# A nanobody against a FeoA-like domain, question by question

The target is the ferrous iron transporter FeoA-like domain-containing protein from Eubacteriales.

Target sequence: MTLQNGEIGKYYQVTGLEMEGNLLQRLQALGLTVGTKIKVQNRKKDGAVIFKVRGTRLAVGKRIARQIEIEEAVEGGHENE

Starting nanobody (VHH), numbered sequentially along the chain: EVQLVESGGGLVQPGRSLTLSCAASGFTSSDYFMGWYRQAPGKQRELVAAIVSGYTEYADSVKGRFTISRDNAKNSIYLQMNSLRPEDTALYYCALAEDVLSFSNPSLMDYWGQGTQVTVSS

Every structure and every change in binding described here is a computer prediction, and none comes from a laboratory measurement.

## CDR3 along the target's strand and helices

What happens when F103Q puts glutamine in place of a phenylalanine in the nanobody's CDR3 loop? The mutation is predicted to diminish binding sharply. In the parent sequence, meaning the best design so far, F103 lies against target residues I50, R57 and A59, and its backbone hydrogen-bonds to the backbone of R57. With glutamine, the nanobody cannot be placed reliably on the target, so there are no new contacts to inspect. A reasonable inference is that a flexible, polar amide is a poor substitute for a ring on this largely nonpolar patch.

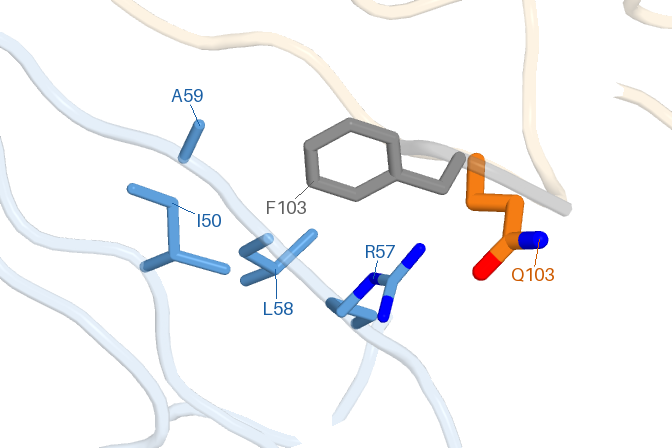
F103Q beside target residues I50, R57, L58 and A59, with the old side chain in gray, the new one in orange and the target's residues in blue. In every panel, a dashed line is a polar contact in that particular model; the text counts only contacts that most of the models share.

How does the same loop respond to D99V, which trades an acid for a small hydrophobic side chain? This mutation is expected to reduce affinity. Valine touches target L23 and I64 just as aspartate does, and the binder's V100 even gains a contact with target L30. The contacts do not explain the loss, and D99 stays.

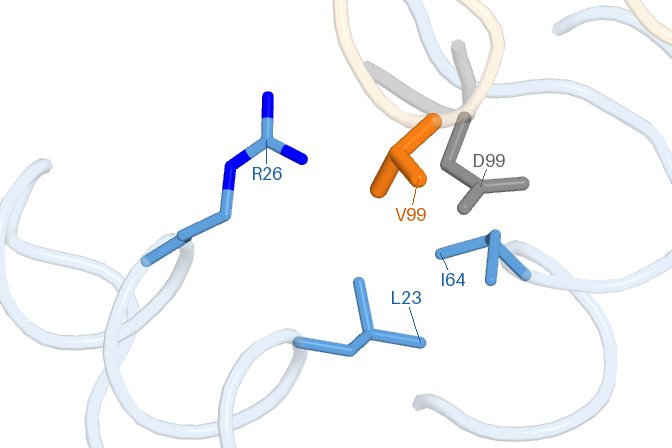
D99V with target residues L23, R26 and I64.

Two residues along, what does L101F do? It is predicted to boost binding. Leucine engages target A59 through a hydrogen bond between their backbones, whereas phenylalanine keeps that bond and also rests against A59. Alanine's small side chain plausibly leaves room for a broad ring to lie over the strand.

Other contacts shift too. The binder's S53 moves its hydrogen bond from target D46 to the backbone of A48, its Y55 reaches target N42, and its D99 loses touch with target I64. This candidate becomes the parent sequence.

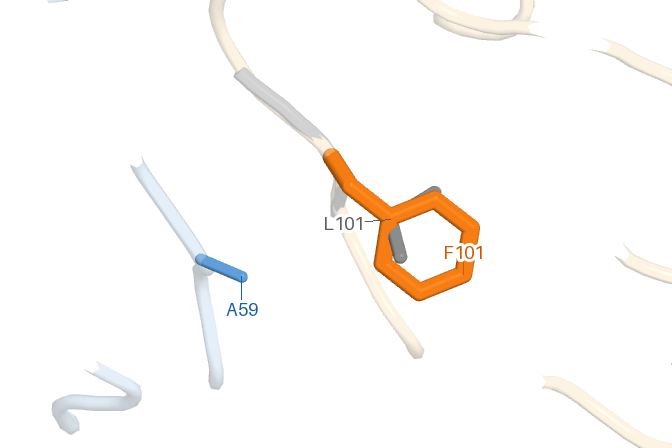
L101F next to target residue A59.

With F101 in place, what would you expect from D99S? The expected effect is to reduce affinity. In this parent sequence, D99 touches target L23 and forms a salt bridge with target R63. Serine keeps the L23 contact but gives up the bridge, and the binder's Y55 parts from target N42. Being polar is apparently not enough, perhaps because serine is too short to engage the arginine.

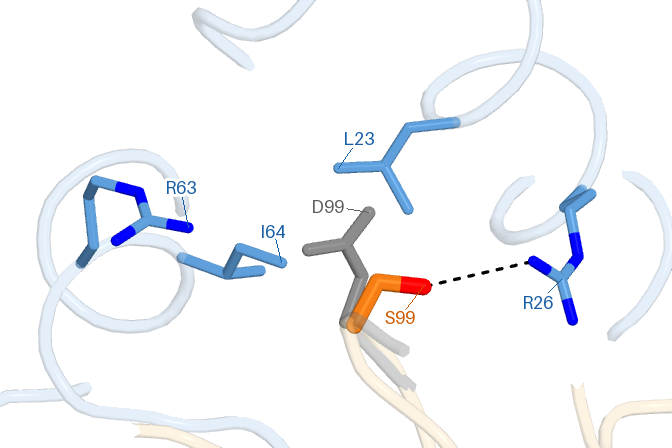
D99S among target residues L23, R26, R63 and I64.

What if F101G removes the side chain at position 101 altogether? Glycine is predicted to diminish binding greatly. The backbone hydrogen bond to target A59 survives, but the packing against that residue goes. The binder's F103 also loses both its backbone bond and its packing with target R57, and new contacts with target K62, I64 and L23 do not compensate. Glycine allows a backbone far more freedom, so the ring may be helping to hold this stretch of CDR3 in shape.

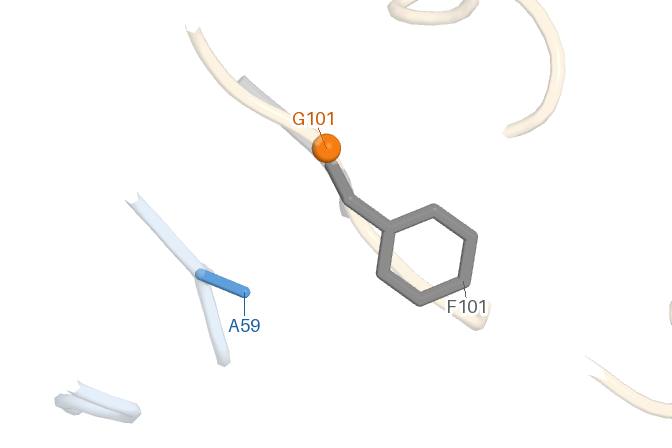
F101G beside target residue A59.

Next door, how does the loop take S102F? This candidate is expected to have reduced affinity. Serine only grazes target T56, R57 and L58, while phenylalanine reaches L27 and L30 on the target's helix.

Those sound like good hydrophobic partners, but the rest of the interface rearranges. The binder's F33 exchanges target A59 for G61, its D99 gains a backbone bond with G61, its S53 switches from target A48 back to D46, and its Y55 leaves target N42. Making room for the ring may push the nanobody out of its preferred seat, so S102 is kept.

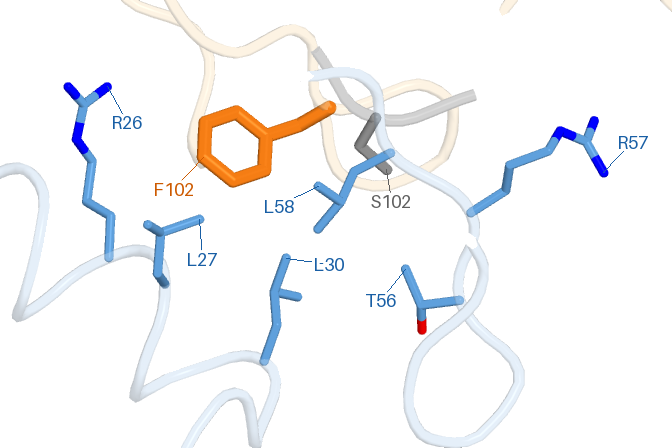
S102F with target residues R26, L27, L30, T56, R57 and L58.

## CDR1 and the middle of CDR3

What comes of pairing D31F in CDR1 with F103I in CDR3? Together they are predicted to diminish binding by a wide margin. D31 touches target G61 and forms a salt bridge with target R63, and F31 keeps G61 and adds target A48 at the cost of that bridge. I103 retains the backbone bond with target R57 but no longer packs against target I50 or R57. Elsewhere, the binder's S53 again swaps target A48 for D46, and its Y55 loses target N42.

Either the missing charge or the missing ring could account for the result, and this candidate cannot separate them. Neither mutation is kept.

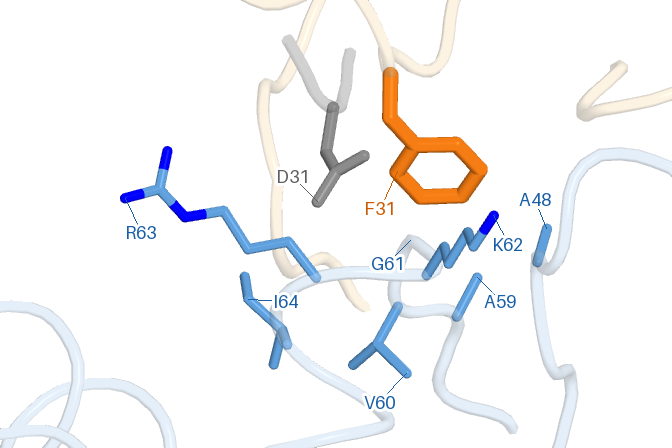
D31F near target residues A48, G61, K62 and R63.

Staying in CDR1, what does F33V change? It is expected to reduce affinity. F33 spans target A48, A59 and V60, a patch of small nonpolar side chains, whereas valine makes no lasting contact with the target. The binder's D31 gains a hydrogen bond to the backbone of target R63 and its V100 meets target R26, but these do not make up the difference. Valine is hydrophobic too, so what it probably lacks is reach.

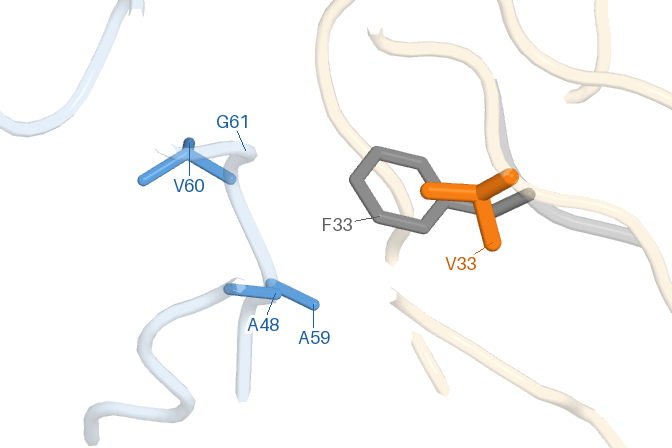
F33V facing target residues A48, A59, V60 and G61.

Back in CDR3, how does the longer side chain of V100M fare? The prediction is for diminished binding. Valine sits against L27 on the target's helix and V60 on its strand. Methionine keeps L27 and picks up target R26 but lets go of V60. A compact, branched side chain seems to suit the space between helix and strand better than a long, flexible one.

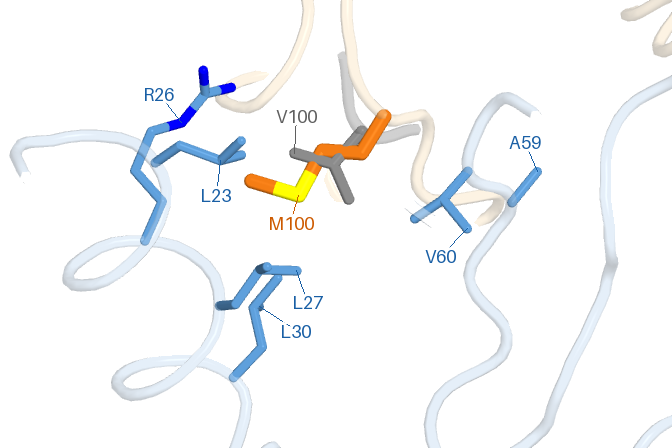
V100M among target residues L23, R26, L27, L30, A59 and V60.

And F101A, which leaves a methyl group at position 101? Alanine is expected to reduce affinity, though less severely than glycine. Again the backbone bond with target A59 remains while the packing disappears. The binder's F103 loses its hold on target I50 and R57, backbone bond included, although its S102 now hydrogen-bonds to the R57 backbone and its V52 touches target A48. Both small replacements disturb F103, which suggests that a bulky residue at 101 supports the loop beyond its own contact.

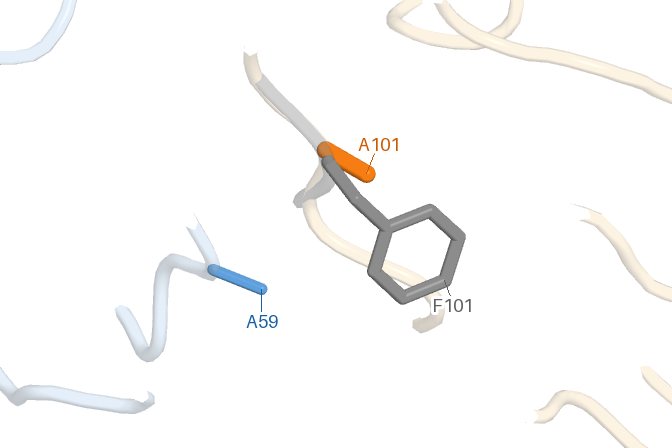
F101A next to target residue A59.

## Polar positions across the loops

What happens when S53D adds a negative charge to CDR2 while D99N removes one from CDR3? The pair is expected to enhance affinity. Like serine, D53 hydrogen-bonds to the backbone of target A48. It drops serine's contact with target G47, and its own backbone forms a hydrogen bond to target K44. N99 stays against target L23 and replaces the salt bridge to target R63 with a hydrogen bond.

An acid may be welcome near the lysine, and asparagine, about the size of aspartate, can still reach the arginine. Neither mutation is tested alone, so the credit belongs to the pair. Both join F101 in the parent sequence.

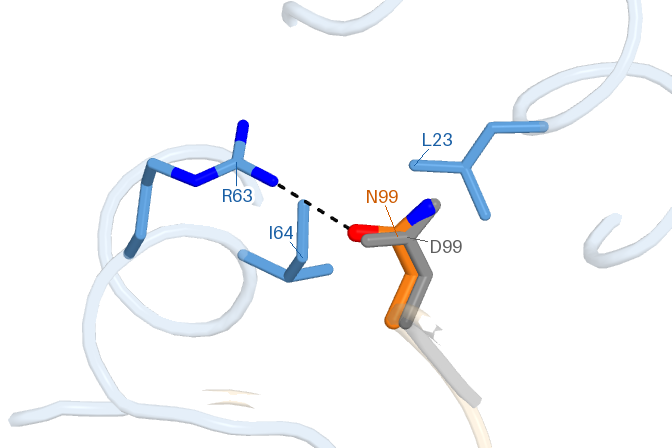
D99N with target residues L23, R63 and I64.

What about S30H, in the nanobody's CDR1? Predicted binding is essentially unchanged. Neither serine nor histidine holds a persistent contact with the target, so the swap presumably has little to gain or disturb. The parent sequence keeps its serine.

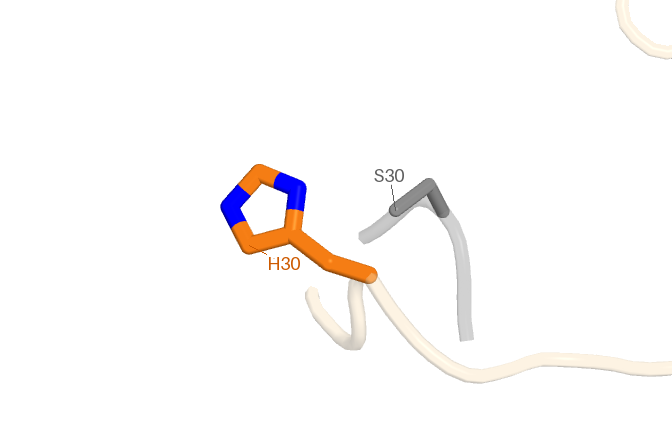
S30H on the nanobody, with no target residue close enough to be drawn.

How does S102Y, a ring bearing a hydroxyl, behave in CDR3? It is predicted to diminish binding severely. Where serine only brushes the target's strand, tyrosine presses against target R26, L30 and L58. The binder's F103 gains contacts with target L58 and A59, but its F33 and F101 both come away from A59. Each ring tried at 102 thus makes contacts of its own while separating F33 from A59, a sign that the position may have too little room for an aromatic residue.

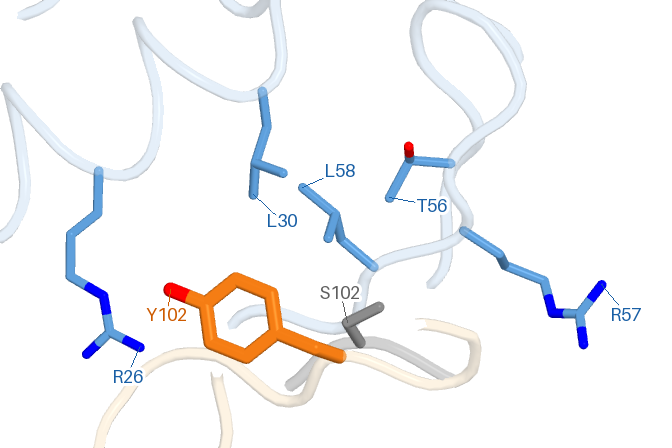
S102Y beside target residues R26, L30, T56, R57 and L58.

## Around the target's strand

What follows if E57D shortens an acidic side chain in the nanobody's CDR2? Affinity is expected to stay about the same. The binder's E57 forms a salt bridge with the target's R57, which happens to share its number, and aspartate makes the same bridge. The pairing appears to tolerate either length, and E57 remains in the parent sequence.

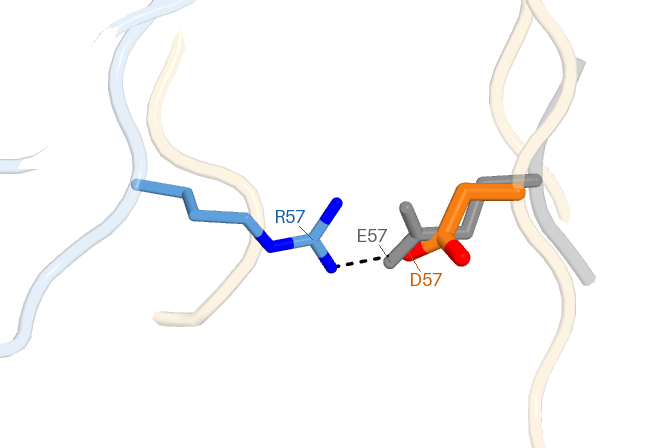
The nanobody's E57D opposite target residue R57.

What does an acid do in CDR3, with F103D? This mutation is expected to reduce affinity drastically. Aspartate does form a salt bridge with target R57. However, it gives up the ring's packing against target I50 and R57 along with the backbone hydrogen bond, and the binder's V52 loses target A59. A surface charge pair must compete with water, and here it seems a poor exchange for nonpolar packing and paired backbones.

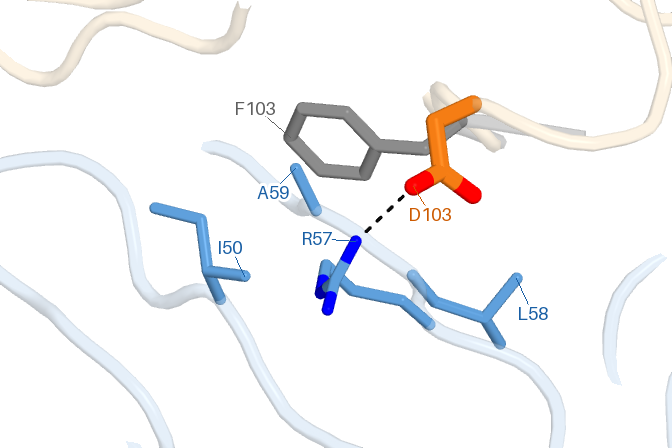
F103D with target residues I50, R57, L58 and A59.

And what of F103H, which puts a different ring at the same position? Histidine, too, is predicted to diminish binding steeply. It makes only glancing contact with target R57, without the I50 packing or the backbone bond. Farther away, the binder's D31 loses its salt bridge with target R63, and its V52 loses target A59. A smaller, more polar ring is evidently insufficient. Taken with glutamine and aspartate, this points to a need for a large hydrophobic side chain.

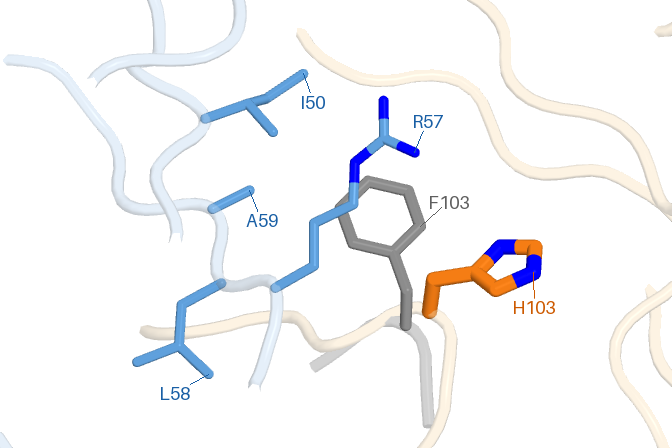
F103H near target residues I50, R57, L58 and A59.

## The helices and the CDR2 edge

Farther along CDR3, what is the effect of L108Y? Tyrosine is predicted to boost binding. Leucine lies against target R26 and L30, and Y108 keeps those contacts while adding a hydrogen bond from its backbone to R26. Other parts of the loop gain as well: the binder's V100 meets target L30, its F103 meets target L58, and its S104 meets target T56.

The new bond comes from the backbone, so it is no evidence of a role for the hydroxyl. The ring may instead help CDR3 settle against helix and strand together. Y108 enters the parent sequence.

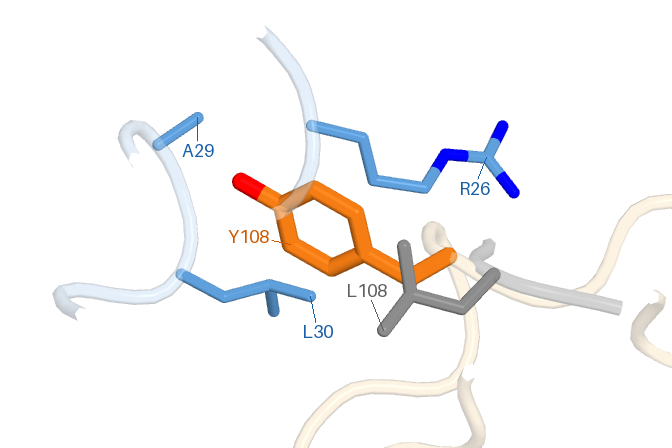
L108Y beside target residues R26, A29 and L30.

Over in CDR2, how does D53T turn out? It is expected to reduce affinity by a large amount. In this parent sequence, D53 hydrogen-bonds to the backbone of target A48. Threonine rests against target K44 and D46 but makes no such bond. Serine can make it without a charge, so threonine's branched shape may be part of the trouble, in addition to any cost of losing the acid.

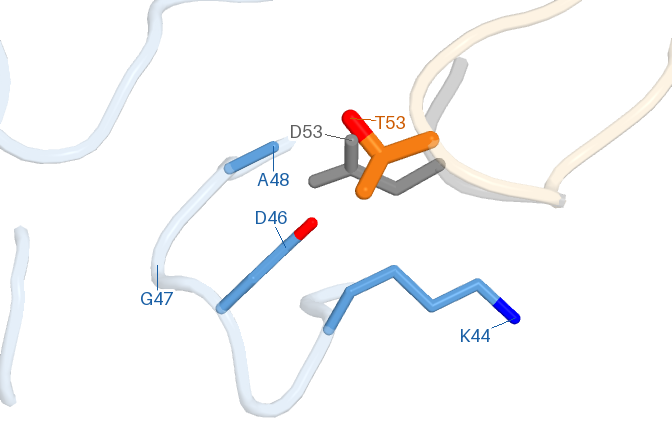
D53T with target residues K44, D46, G47 and A48.

What would you predict for N99L, a nonpolar side chain of similar shape in CDR3? Binding is predicted to diminish. Leucine preserves the contact with target L23 but cannot replace asparagine's hydrogen bond to target R63, and the binder's Y108 loses its backbone bond to target R26. With valine, serine and leucine all falling short, position 99 appears to prefer an acid or amide able to reach the arginine. N99 stays.

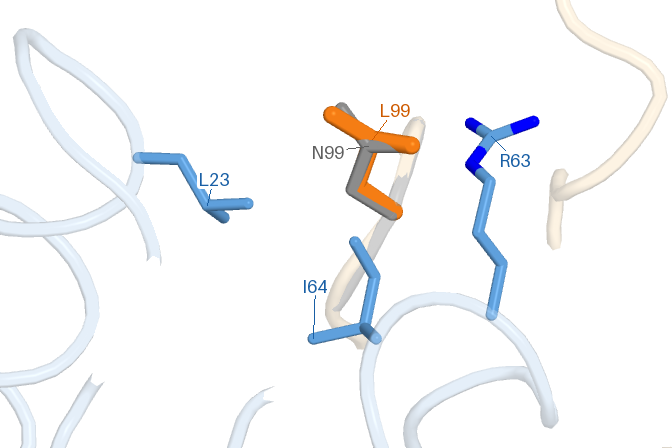
N99L among target residues L23, R63 and I64.

## The interface as a whole

The best candidate carries S53D, D99N, L101F and L108Y. Together these mutations are expected to enhance affinity greatly over the starting nanobody, and the interface is modelled with confidence.

Final sequence: EVQLVESGGGLVQPGRSLTLSCAASGFTSSDYFMGWYRQAPGKQRELVAAIVDGYTEYADSVKGRFTISRDNAKNSIYLQMNSLRPEDTALYYCALAENVFSFSNPSYMDYWGQGTQVTVSS

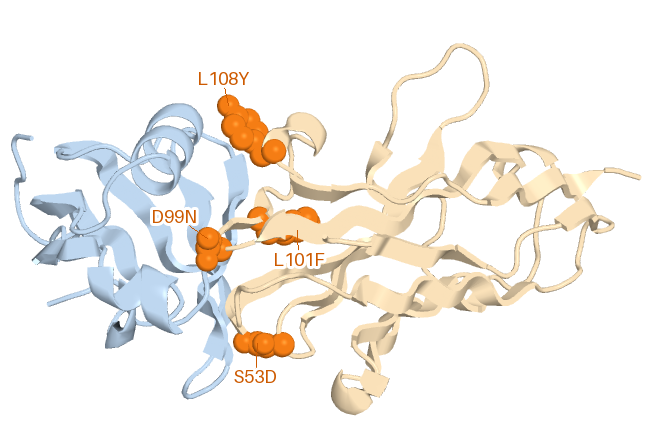
The final complex, with the target in pale blue, the nanobody in pale orange and the side chains that differ from the start as orange spheres.

So what does this target want from a binder? The predictions favor a CDR3 that pairs its backbone with the target's strand at R57 and A59, with phenylalanines at binder positions 101 and 103 covering target A59, I50, R57 and L58. Toward the helix bearing target R26, L27 and L30, they favor a compact valine at binder position 100 and a tyrosine at 108. In CDR1, the ring of F33 supplies the reach to cover target A48, A59 and V60.

Around this core, the favored design places polar groups. The binder's D53 bonds to the backbone of target A48 and its N99 to target R63, although their advantage over the starting residues is seen only as a pair. Either acid at binder position 57 serves target R57. The binder's D110 forms a salt bridge with target R26, but no candidate tests its importance.

The predictions argue against shrinking the binder's F33 or F101, putting a polar residue at 103, or placing an aromatic ring at 102. They also disfavor methionine at 100, threonine at 53, and valine, leucine or serine at 99. A new contact tends to be favored when the existing backbone bonds and hydrophobic core survive alongside it.